The starting design was a 70-residue minibinder that laid two helices against a Ruminococcus protein from the transcriptional regulators.

Target sequence: MLKVEMKEINSIIGTVNGIYREAARKLGVSDSELNILYMIYDQGEGCRQSTICRMTNLPRTTVNSSLRRLEKAGMIYLKQGEGRNTLIYLTPRGSEHMKSTAERLVAAENAFYTRWTAEEREQFTALYRRFAQDLAAEVEKI

Starting binder: SILSFLKFLLWLINFVFQIIYHAFKAAIREARRSGDTERARRLKEALREVEDAFDRMEDEVERRIAEAEQ

A model of the two together, with the target as the first chain:
């Protein structure tokens, strides 16, 4: 019988999610758009739509809809790569949009995260990865 | 159920990809920082090959999910 519970960590996760929602609102973008911009920022130009789906855990339809909106807004342009790959590139307007959105979020994150020790960052990542893996394994059993 | 297993497999494929992706990005950043542009180029090519492999694997699992849902 387990004598520990995850109530506190679940509460903390909810708080973090709320803070990211607030960041998206302050930056004037949806949660989905911010996630996609973050991935384009991290990956660089010519990134694949499939990689965005994989890294964000967003459905393909959601990613496609968001990319089409960004394209219509003049922020990105798309090219067909080999096979079924869609590649994403920023326009000059898109680069400016990136600076006012995802780049500011990254800066806010780094404002505190670089002050953590390297050991703290490594342990945090390892434990959070293990948490995801263990939870997924037990949820599969349901 | 086979459907539940396939969906878990898809999640696992994506989870493993994320680990590999971040490892490649870290290695590419280090190669650039050290001025080793040839290593950076080779790592980018290897990452593209990994992306190709995962795209194919994901497509196959998704195909099987669609079959199981019929």
């Amino acid at each position: 019988m387990l004598k520990v519970e995850m109530k506190e960590i679940n509460s903390i996760i909810g708080t973090v999610n709320g803070i990211y929602r607030e960041a998206a609102r302050k930056l004037g973008v949806s949660d989905s758009e911010l996630n996609i911009l973050y991935m384009i920022y991290d990956q660089g130009e010519g990134c694949r739509q499939s990689t965005i789906c994989r890294m964000t855990n967003l459905p393909r339809t959601t990613v496609n809809s968001s990319l089409r909106r960004l394209e219509k807004a003049g922020m990105i342009y798309l090219k067909q790569g080999e096979g079924r790959n869609t590649l994403i590139y920023l326009t000059p307007r898109g680069s400016e949009h990136m600076k006012s959105t995802a780049e500011r979020l990254v800066a806010a994150e780094n404002a505190f995260y670089t002050r953590w020790t390297a050991e703290e960052r490594e342990q945090f990542t390892a434990l959070y990865r293990r948490f995801a893996q263990d939870l997924a394994a037990e949820v599969e059993k349901i | 159920s086979i459907l539940s297993f396939l969906k878990f497999l898809l999640w696992l494929i994506n989870f493993v990809f994320q680990i590999i992706y971040h490892a490649f990005k870290a290695a590419i950043r280090e190669a650039r920082r050290s001025g080793d542009t040839e290593r950076a180029r080779r790592l980018k090519e290897a990452l593209r090959e990994v992306e190709d492999a995962f795209d194919r694997m994901e497509d196959e699992v998704e195909r099987r999910i669609a079959e199981a849902e019929q």

No binding was measured; all structures and outcomes here are predictions.

On the binder's first helix, Phe8, Trp11, Phe15 and Ile19 lined the target helix running from Arg129 to Glu140, while Phe17, Gln18, Tyr21 and His22 surrounded target Met55. The second helix presented acidic side chains to several target arginines. Each mutant was made from, and compared with, the best binder so far, called the incumbent.

Changing asparagine 14 to valine, phenylalanine 17 to leucine, aspartate 52 to glutamate and glutamate 58 to phenylalanine greatly weakened predicted binding. No reliable complex emerged. Binder Asn14, Phe17 and Glu58 had all met target Arg54, so that arginine may have lost several partners at once.

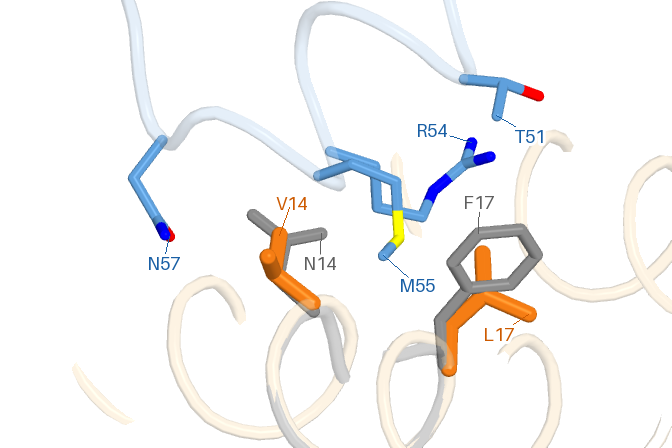
Phenylalanine 17 to leucine and asparagine 14 to valine, overlaid on the earlier pose, with old side chains gray, new ones orange and target Thr51, Arg54, Met55 and Asn57 blue. The close-ups each come from a single predicted structure, whose polar contacts are dashed; the discussion ignores those that don't recur across predictions.

Introducing phenylalanine 17 to leucine with glutamate 51 to isoleucine brought a steep decline in predicted binding. The mutant's placement was uncertain. Isoleucine could supply neither the glutamate's salt bridge to target Arg48 nor its hydrogen bond to target Thr51.

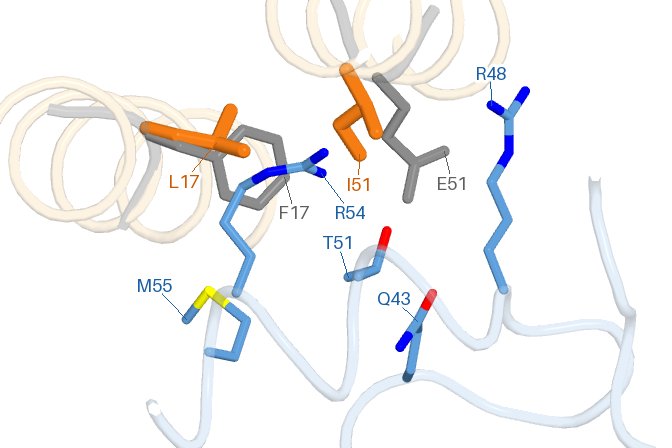
Glutamate 51 to isoleucine and phenylalanine 17 to leucine, overlaid near target Arg48, Thr51 and Met55.

With tryptophan 11 to glutamine, glutamine 18 to phenylalanine, arginine 48 to serine and glutamate 62 to glutamine, the binder was expected to bind far less tightly. Position 11 no longer covered target Ala132 and Ala136, position 18 lost its hydrogen bond to the backbone of target Arg54, and position 62 released target Arg60. These losses apparently outweighed the serine's new hydrogen bond to target Arg48.

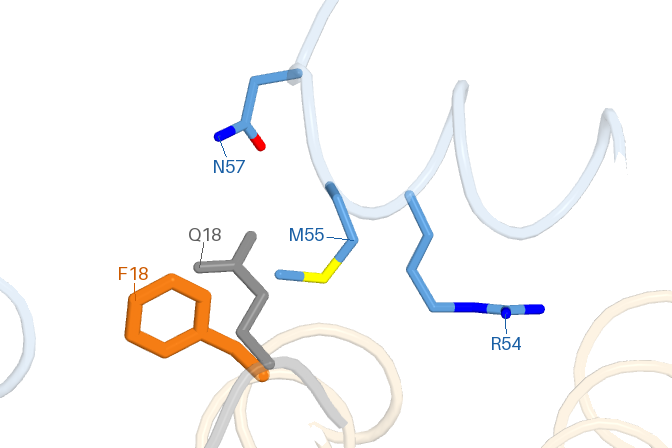
Glutamine 18 to phenylalanine beside target Arg54, Met55 and Asn57.

The modeled complex suggested that phenylalanine 8 to glycine with arginine 48 to threonine left binding about the same, and the incumbent stayed. The ring's contacts with target Ala136 and Glu140 vanished, implying that they were dispensable or offset by a new backbone hydrogen bond from binder Phe54 to target Arg54.

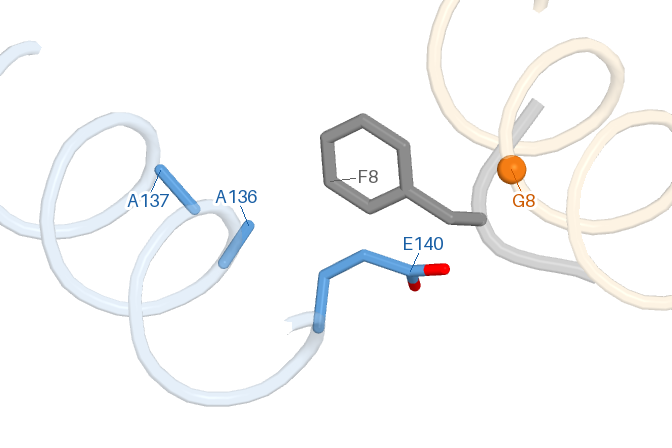
Phenylalanine 8 to glycine opposite target Ala136, Ala137 and Glu140.

Changing phenylalanine 17 to leucine, aspartate 52 to glutamate, arginine 56 to lysine and aspartate 59 to leucine sharply weakened predicted binding. As with the earlier Leu17 mutants, no dependable pose was found. The aromatic ring, which had lain against target Thr51, Arg54 and Met55, was a common loss, though it was never removed alone.

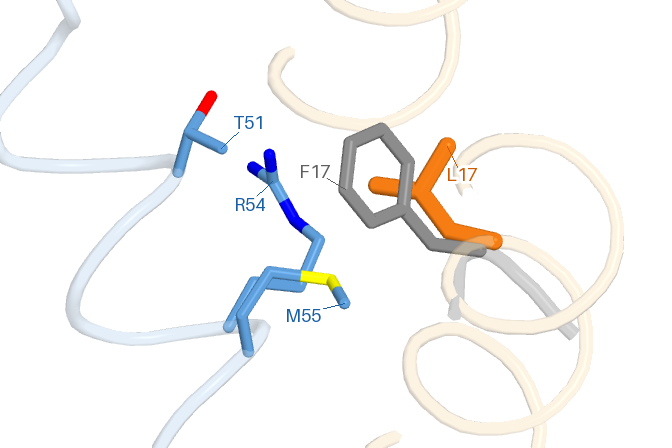
Phenylalanine 17 to leucine, overlaid near target Thr51, Arg54 and Met55.

Introducing glutamate 58 to aspartate and glutamate 62 to tyrosine improved predicted binding, and both were carried forward. On the second helix, the shorter acid kept its salt bridge to target Arg54, while the tyrosine rested against target Arg60 in place of a charge pair. Aromatic faces suit arginine's flat cationic group, and a new hydrogen bond from binder Asn14 to target Asn57 may also have helped.

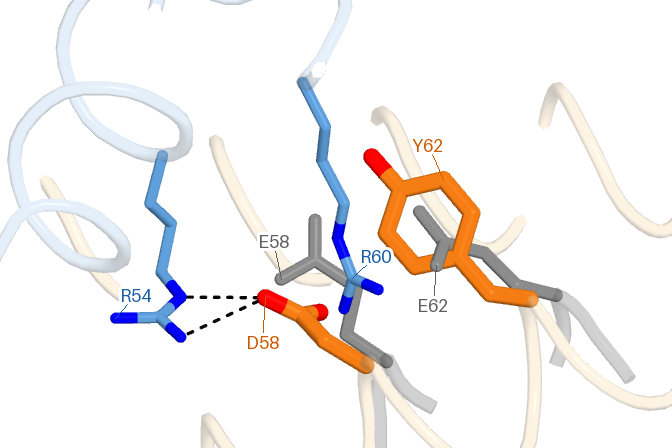
Glutamate 58 to aspartate and glutamate 62 to tyrosine with target Arg54 and Arg60.

With phenylalanine 8 to tyrosine, asparagine 14 to tyrosine, leucine 47 to phenylalanine and tyrosine 62 to glutamine, the binder was expected to bind more tightly, and it became the incumbent. Its Tyr8 additionally reached target Ala137, its Tyr14 lay against target Arg54 but gave up the bond to target Asn57, and its Asp58 gained a salt bridge to target Arg60. Position 47 made no lasting contact. No single substitution could be credited.

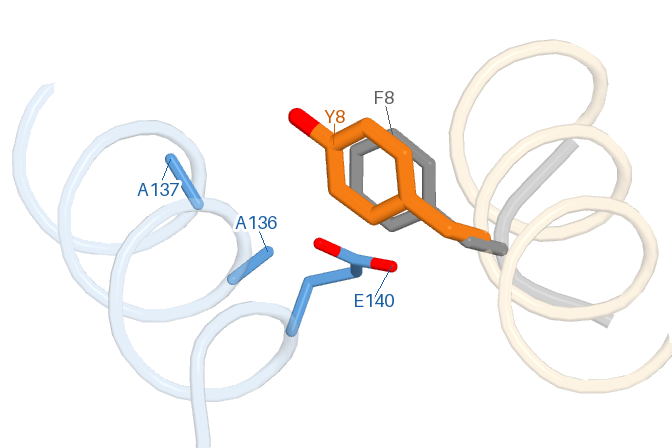
Phenylalanine 8 to tyrosine opposite target Ala136, Ala137 and Glu140.

Modeling suggested that tyrosine 21 to isoleucine with phenylalanine 54 to tyrosine loosened binding severely. The mutant could not be placed with confidence. Binder Tyr21 had nestled among target Met39, Gln43 and Met55 and hydrogen-bonded to target Asp42, a role for which isoleucine probably lacked both reach and polarity.

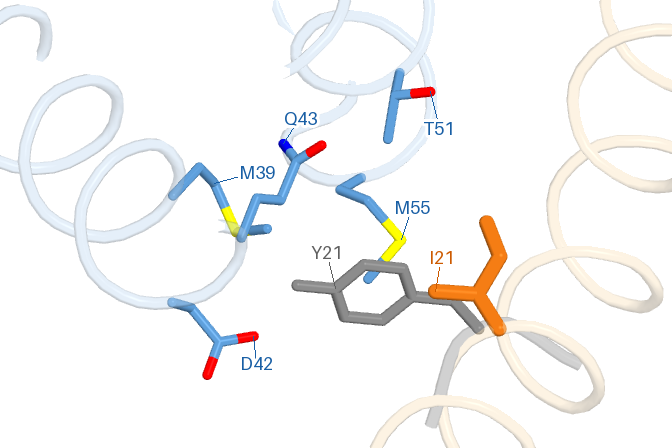
Tyrosine 21 to isoleucine, overlaid near target Met39, Asp42, Gln43 and Met55.

Changing tyrosine 14 to leucine, glutamine 18 to glutamate, glutamate 51 to proline and aspartate 55 to serine greatly weakened predicted binding. The pose was unresolved. Two acids that had paired with target Arg48 were gone, and proline may also have distorted the second helix.

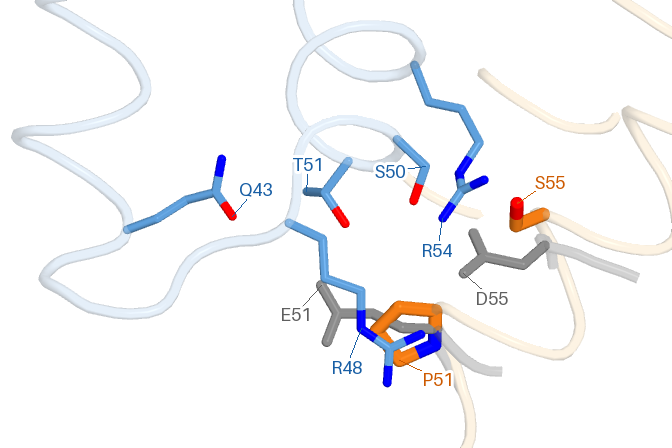
Glutamate 51 to proline and aspartate 55 to serine, overlaid near target Arg48, Ser50, Thr51 and Arg54.

Introducing tyrosine 21 to asparagine and aspartate 52 to tryptophan produced a decline in predicted binding. The asparagine hydrogen-bonded to target Gln43 and still touched target Met55, but covered less than the ring had. The tryptophan met target Glu82, and binder positions 51 and 52 both lost their salt bridges to target Arg48. New contacts elsewhere evidently did not compensate.

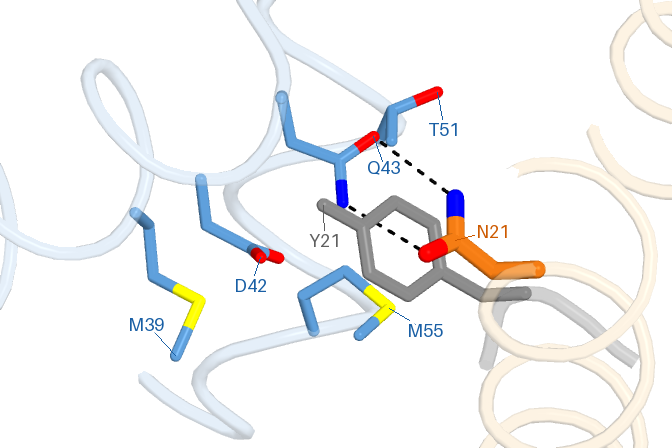
Tyrosine 21 to asparagine among target Met39, Asp42, Gln43 and Met55.

With serine 4 to asparagine, aspartate 52 to glycine, aspartate 55 to asparagine and aspartate 58 to glycine, the binder was expected to bind far less tightly. No trustworthy arrangement appeared. The substitutions removed charge partners of target Arg48, Arg54 and Arg60, and the flexible glycines may have destabilized the helix.

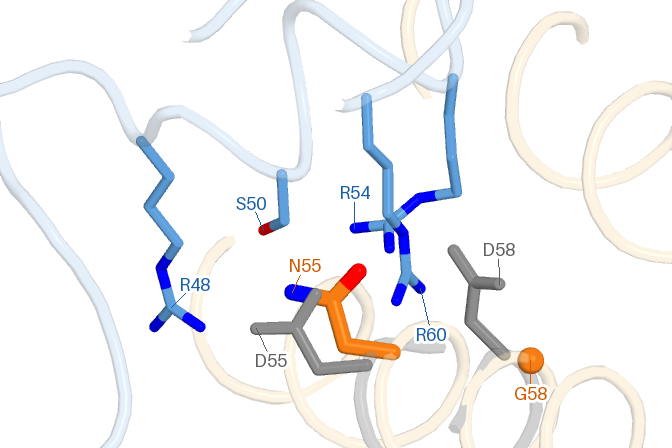
Aspartate 55 to asparagine and aspartate 58 to glycine, overlaid near target Arg48, Ser50, Arg54 and Arg60.

Modeling indicated that phenylalanine 15 to leucine, tyrosine 21 to arginine, glutamate 51 to aspartate and phenylalanine 54 to arginine loosened binding drastically. The binder's position remained doubtful. Three interface rings were lost, and the new arginine at 54 might have been repelled by target Arg54, which the phenylalanine had touched.

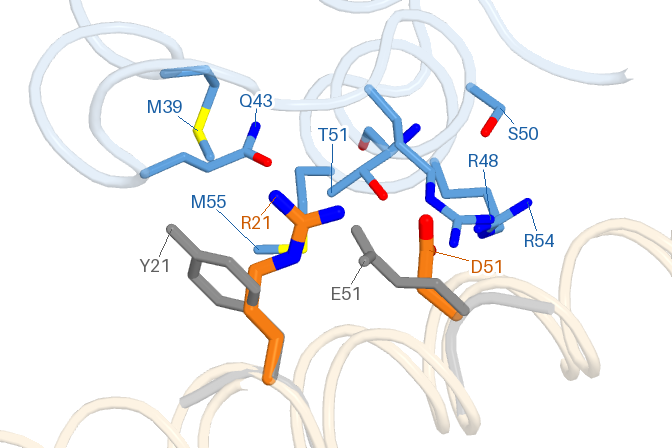
Tyrosine 21 to arginine and glutamate 51 to aspartate, overlaid near target Gln43, Arg48, Thr51 and Met55.

Changing phenylalanine 17 to tyrosine and glutamate 51 to methionine greatly weakened predicted binding. The tyrosine preserved the ring's contacts and added a hydrogen bond to target Thr51. The methionine still lay along target Arg48 but made neither of the glutamate's polar bonds, so the missing carboxylate seemed the likelier cause.

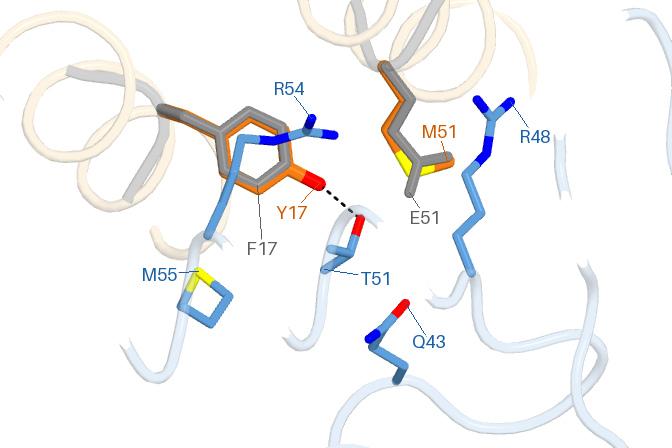
Phenylalanine 17 to tyrosine and glutamate 51 to methionine with target Arg48, Thr51, Arg54 and Met55.

Introducing tyrosine 21 to tryptophan and phenylalanine 54 to leucine brought a large decline in predicted binding. The tryptophan lost target Met39 and hydrogen-bonded to target Gln43 instead of Asp42, while the leucine stayed against target Arg54. These modest shifts did not fully explain so large an effect.

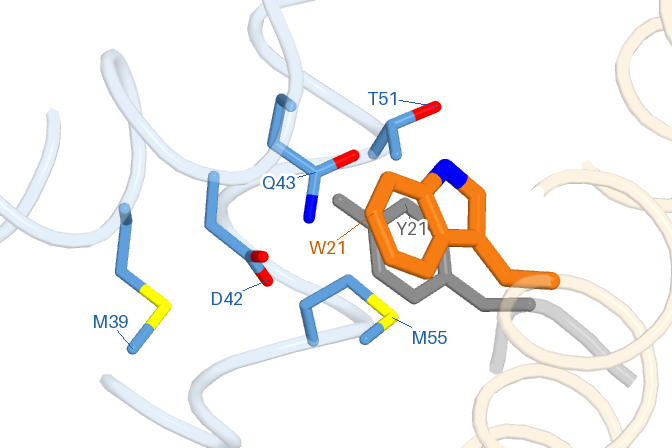
Tyrosine 21 to tryptophan among target Met39, Asp42, Gln43 and Met55.

With phenylalanine 5 to asparagine, phenylalanine 15 to arginine, aspartate 52 to tryptophan and phenylalanine 54 to tryptophan, the binder was expected to bind much less tightly. Position 15 lost target Arg129, plausibly through charge repulsion, and binder Tyr8, Trp11 and Ile19 shed contacts along the same target helix. The salt bridge from position 52 to target Arg48 also disappeared.

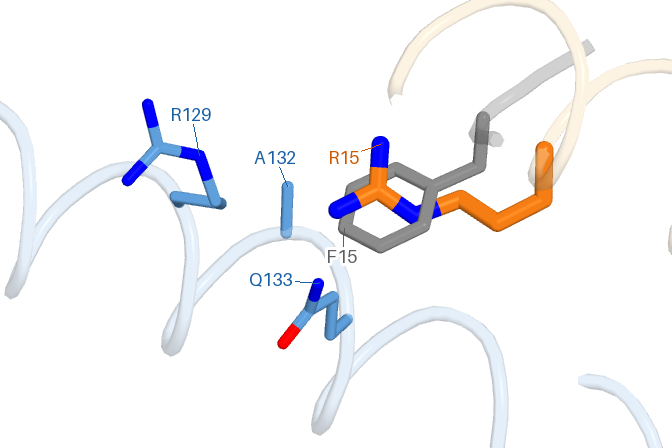
Phenylalanine 15 to arginine beside target Arg129, Ala132 and Gln133.

The modeled complex suggested that phenylalanine 5 to alanine, alanine 23 to lysine, lysine 25 to arginine and arginine 48 to serine tightened binding, making this mutant the incumbent. Binder Arg25 kept the hydrogen bond to the backbone of target Asp42 and also leaned on target Gln43. The serine added a hydrogen bond to target Arg48 and perhaps relieved repulsion there, although it had not rescued an earlier mutant. Positions 5 and 23 made little or no contact.

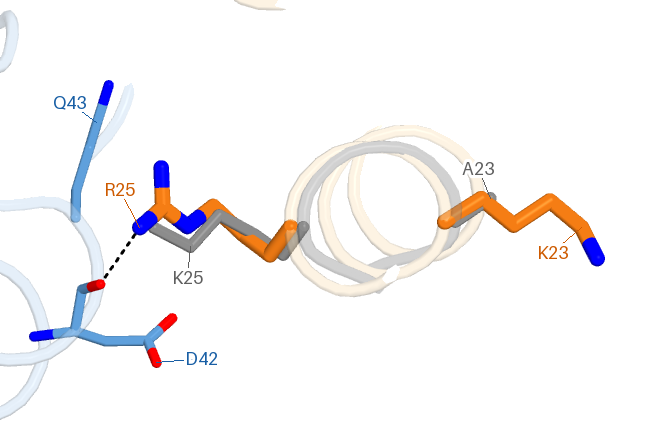
Lysine 25 to arginine and alanine 23 to lysine, with target Asp42 and Gln43.

Changing glutamate 51 to aspartate and aspartate 55 to glutamate sharply weakened predicted binding. Position 51 kept its partners and added target Arg54, but the longer acid at 55 only grazed target Arg48, Ser50 and Arg54, to which aspartate had bonded. Since charge was conserved, side-chain length appeared to matter.

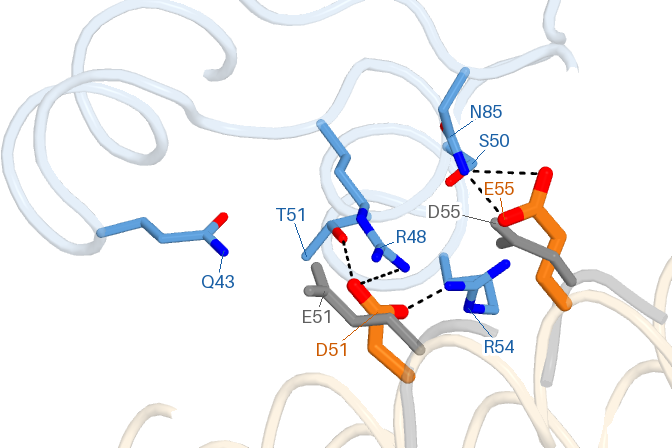
Glutamate 51 to aspartate and aspartate 55 to glutamate with target Arg48, Ser50, Thr51 and Arg54.

Introducing alanine 5 to leucine and arginine 25 to asparagine gave no appreciable shift in predicted binding, and neither was kept. The leucine merely brushed target Glu140, and the asparagine still hydrogen-bonded to target Asp42. A new salt bridge from binder Arg29 to that aspartate may have offset the bond lost between binder Ser4 and target Glu140.

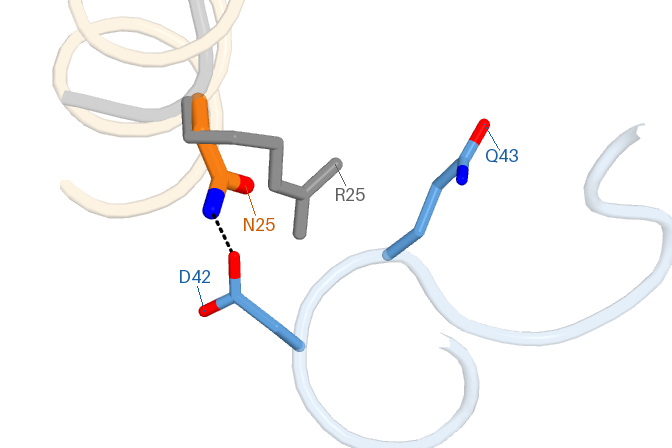
Arginine 25 to asparagine beside target Asp42 and Gln43.

The best design overall was therefore the incumbent carrying Ala5, Tyr8, Tyr14, Lys23, Arg25, Phe47, Ser48, Asp58 and Gln62. It was predicted to bind far better than the start, with a confidently modeled interface.

Final binder: SILSALKYLLWLIYFVFQIIYHKFRAAIREARRSGDTERARRLKEAFSEVEDAFDRMDDEVQRRIAEAEQ

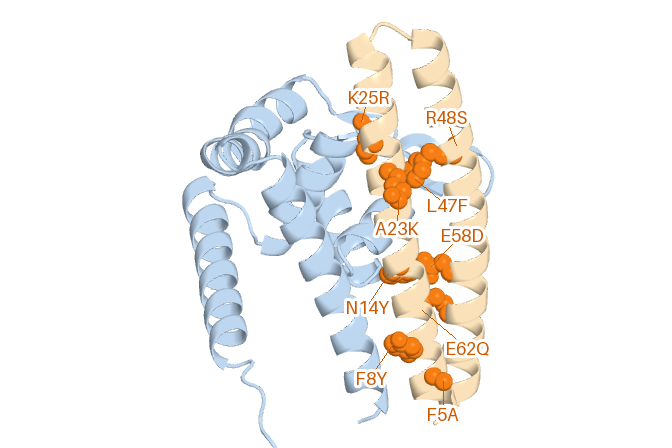
The final complex, with the target pale blue, the binder pale orange and side chains differing from the start as orange spheres.

Because substitutions came in groups, the preferences of individual positions remained inferences. On the binder's first helix, the predictions favored aromatic rings: Phe17 against target Thr51, Arg54 and Met55, Tyr21 reaching from target Met55 to Asp42, and Trp11 and Phe15 along target Arg129 to Ala136. Binder Gln18 and a hydrogen-bond donor at 25 supplied polar links. On the second helix, they favored acids of particular lengths, Glu51, Asp52, Asp55 and Asp58, facing target Arg48, Arg54 and Arg60. Binder positions 5, 8, 48 and 62 tolerated variety. The predictions argued against replacing the rings at 17 and 21, neutralizing the acids or swapping their lengths at 51 and 55, adding positive charge opposite target arginines, and putting proline or glycine into the acidic helix.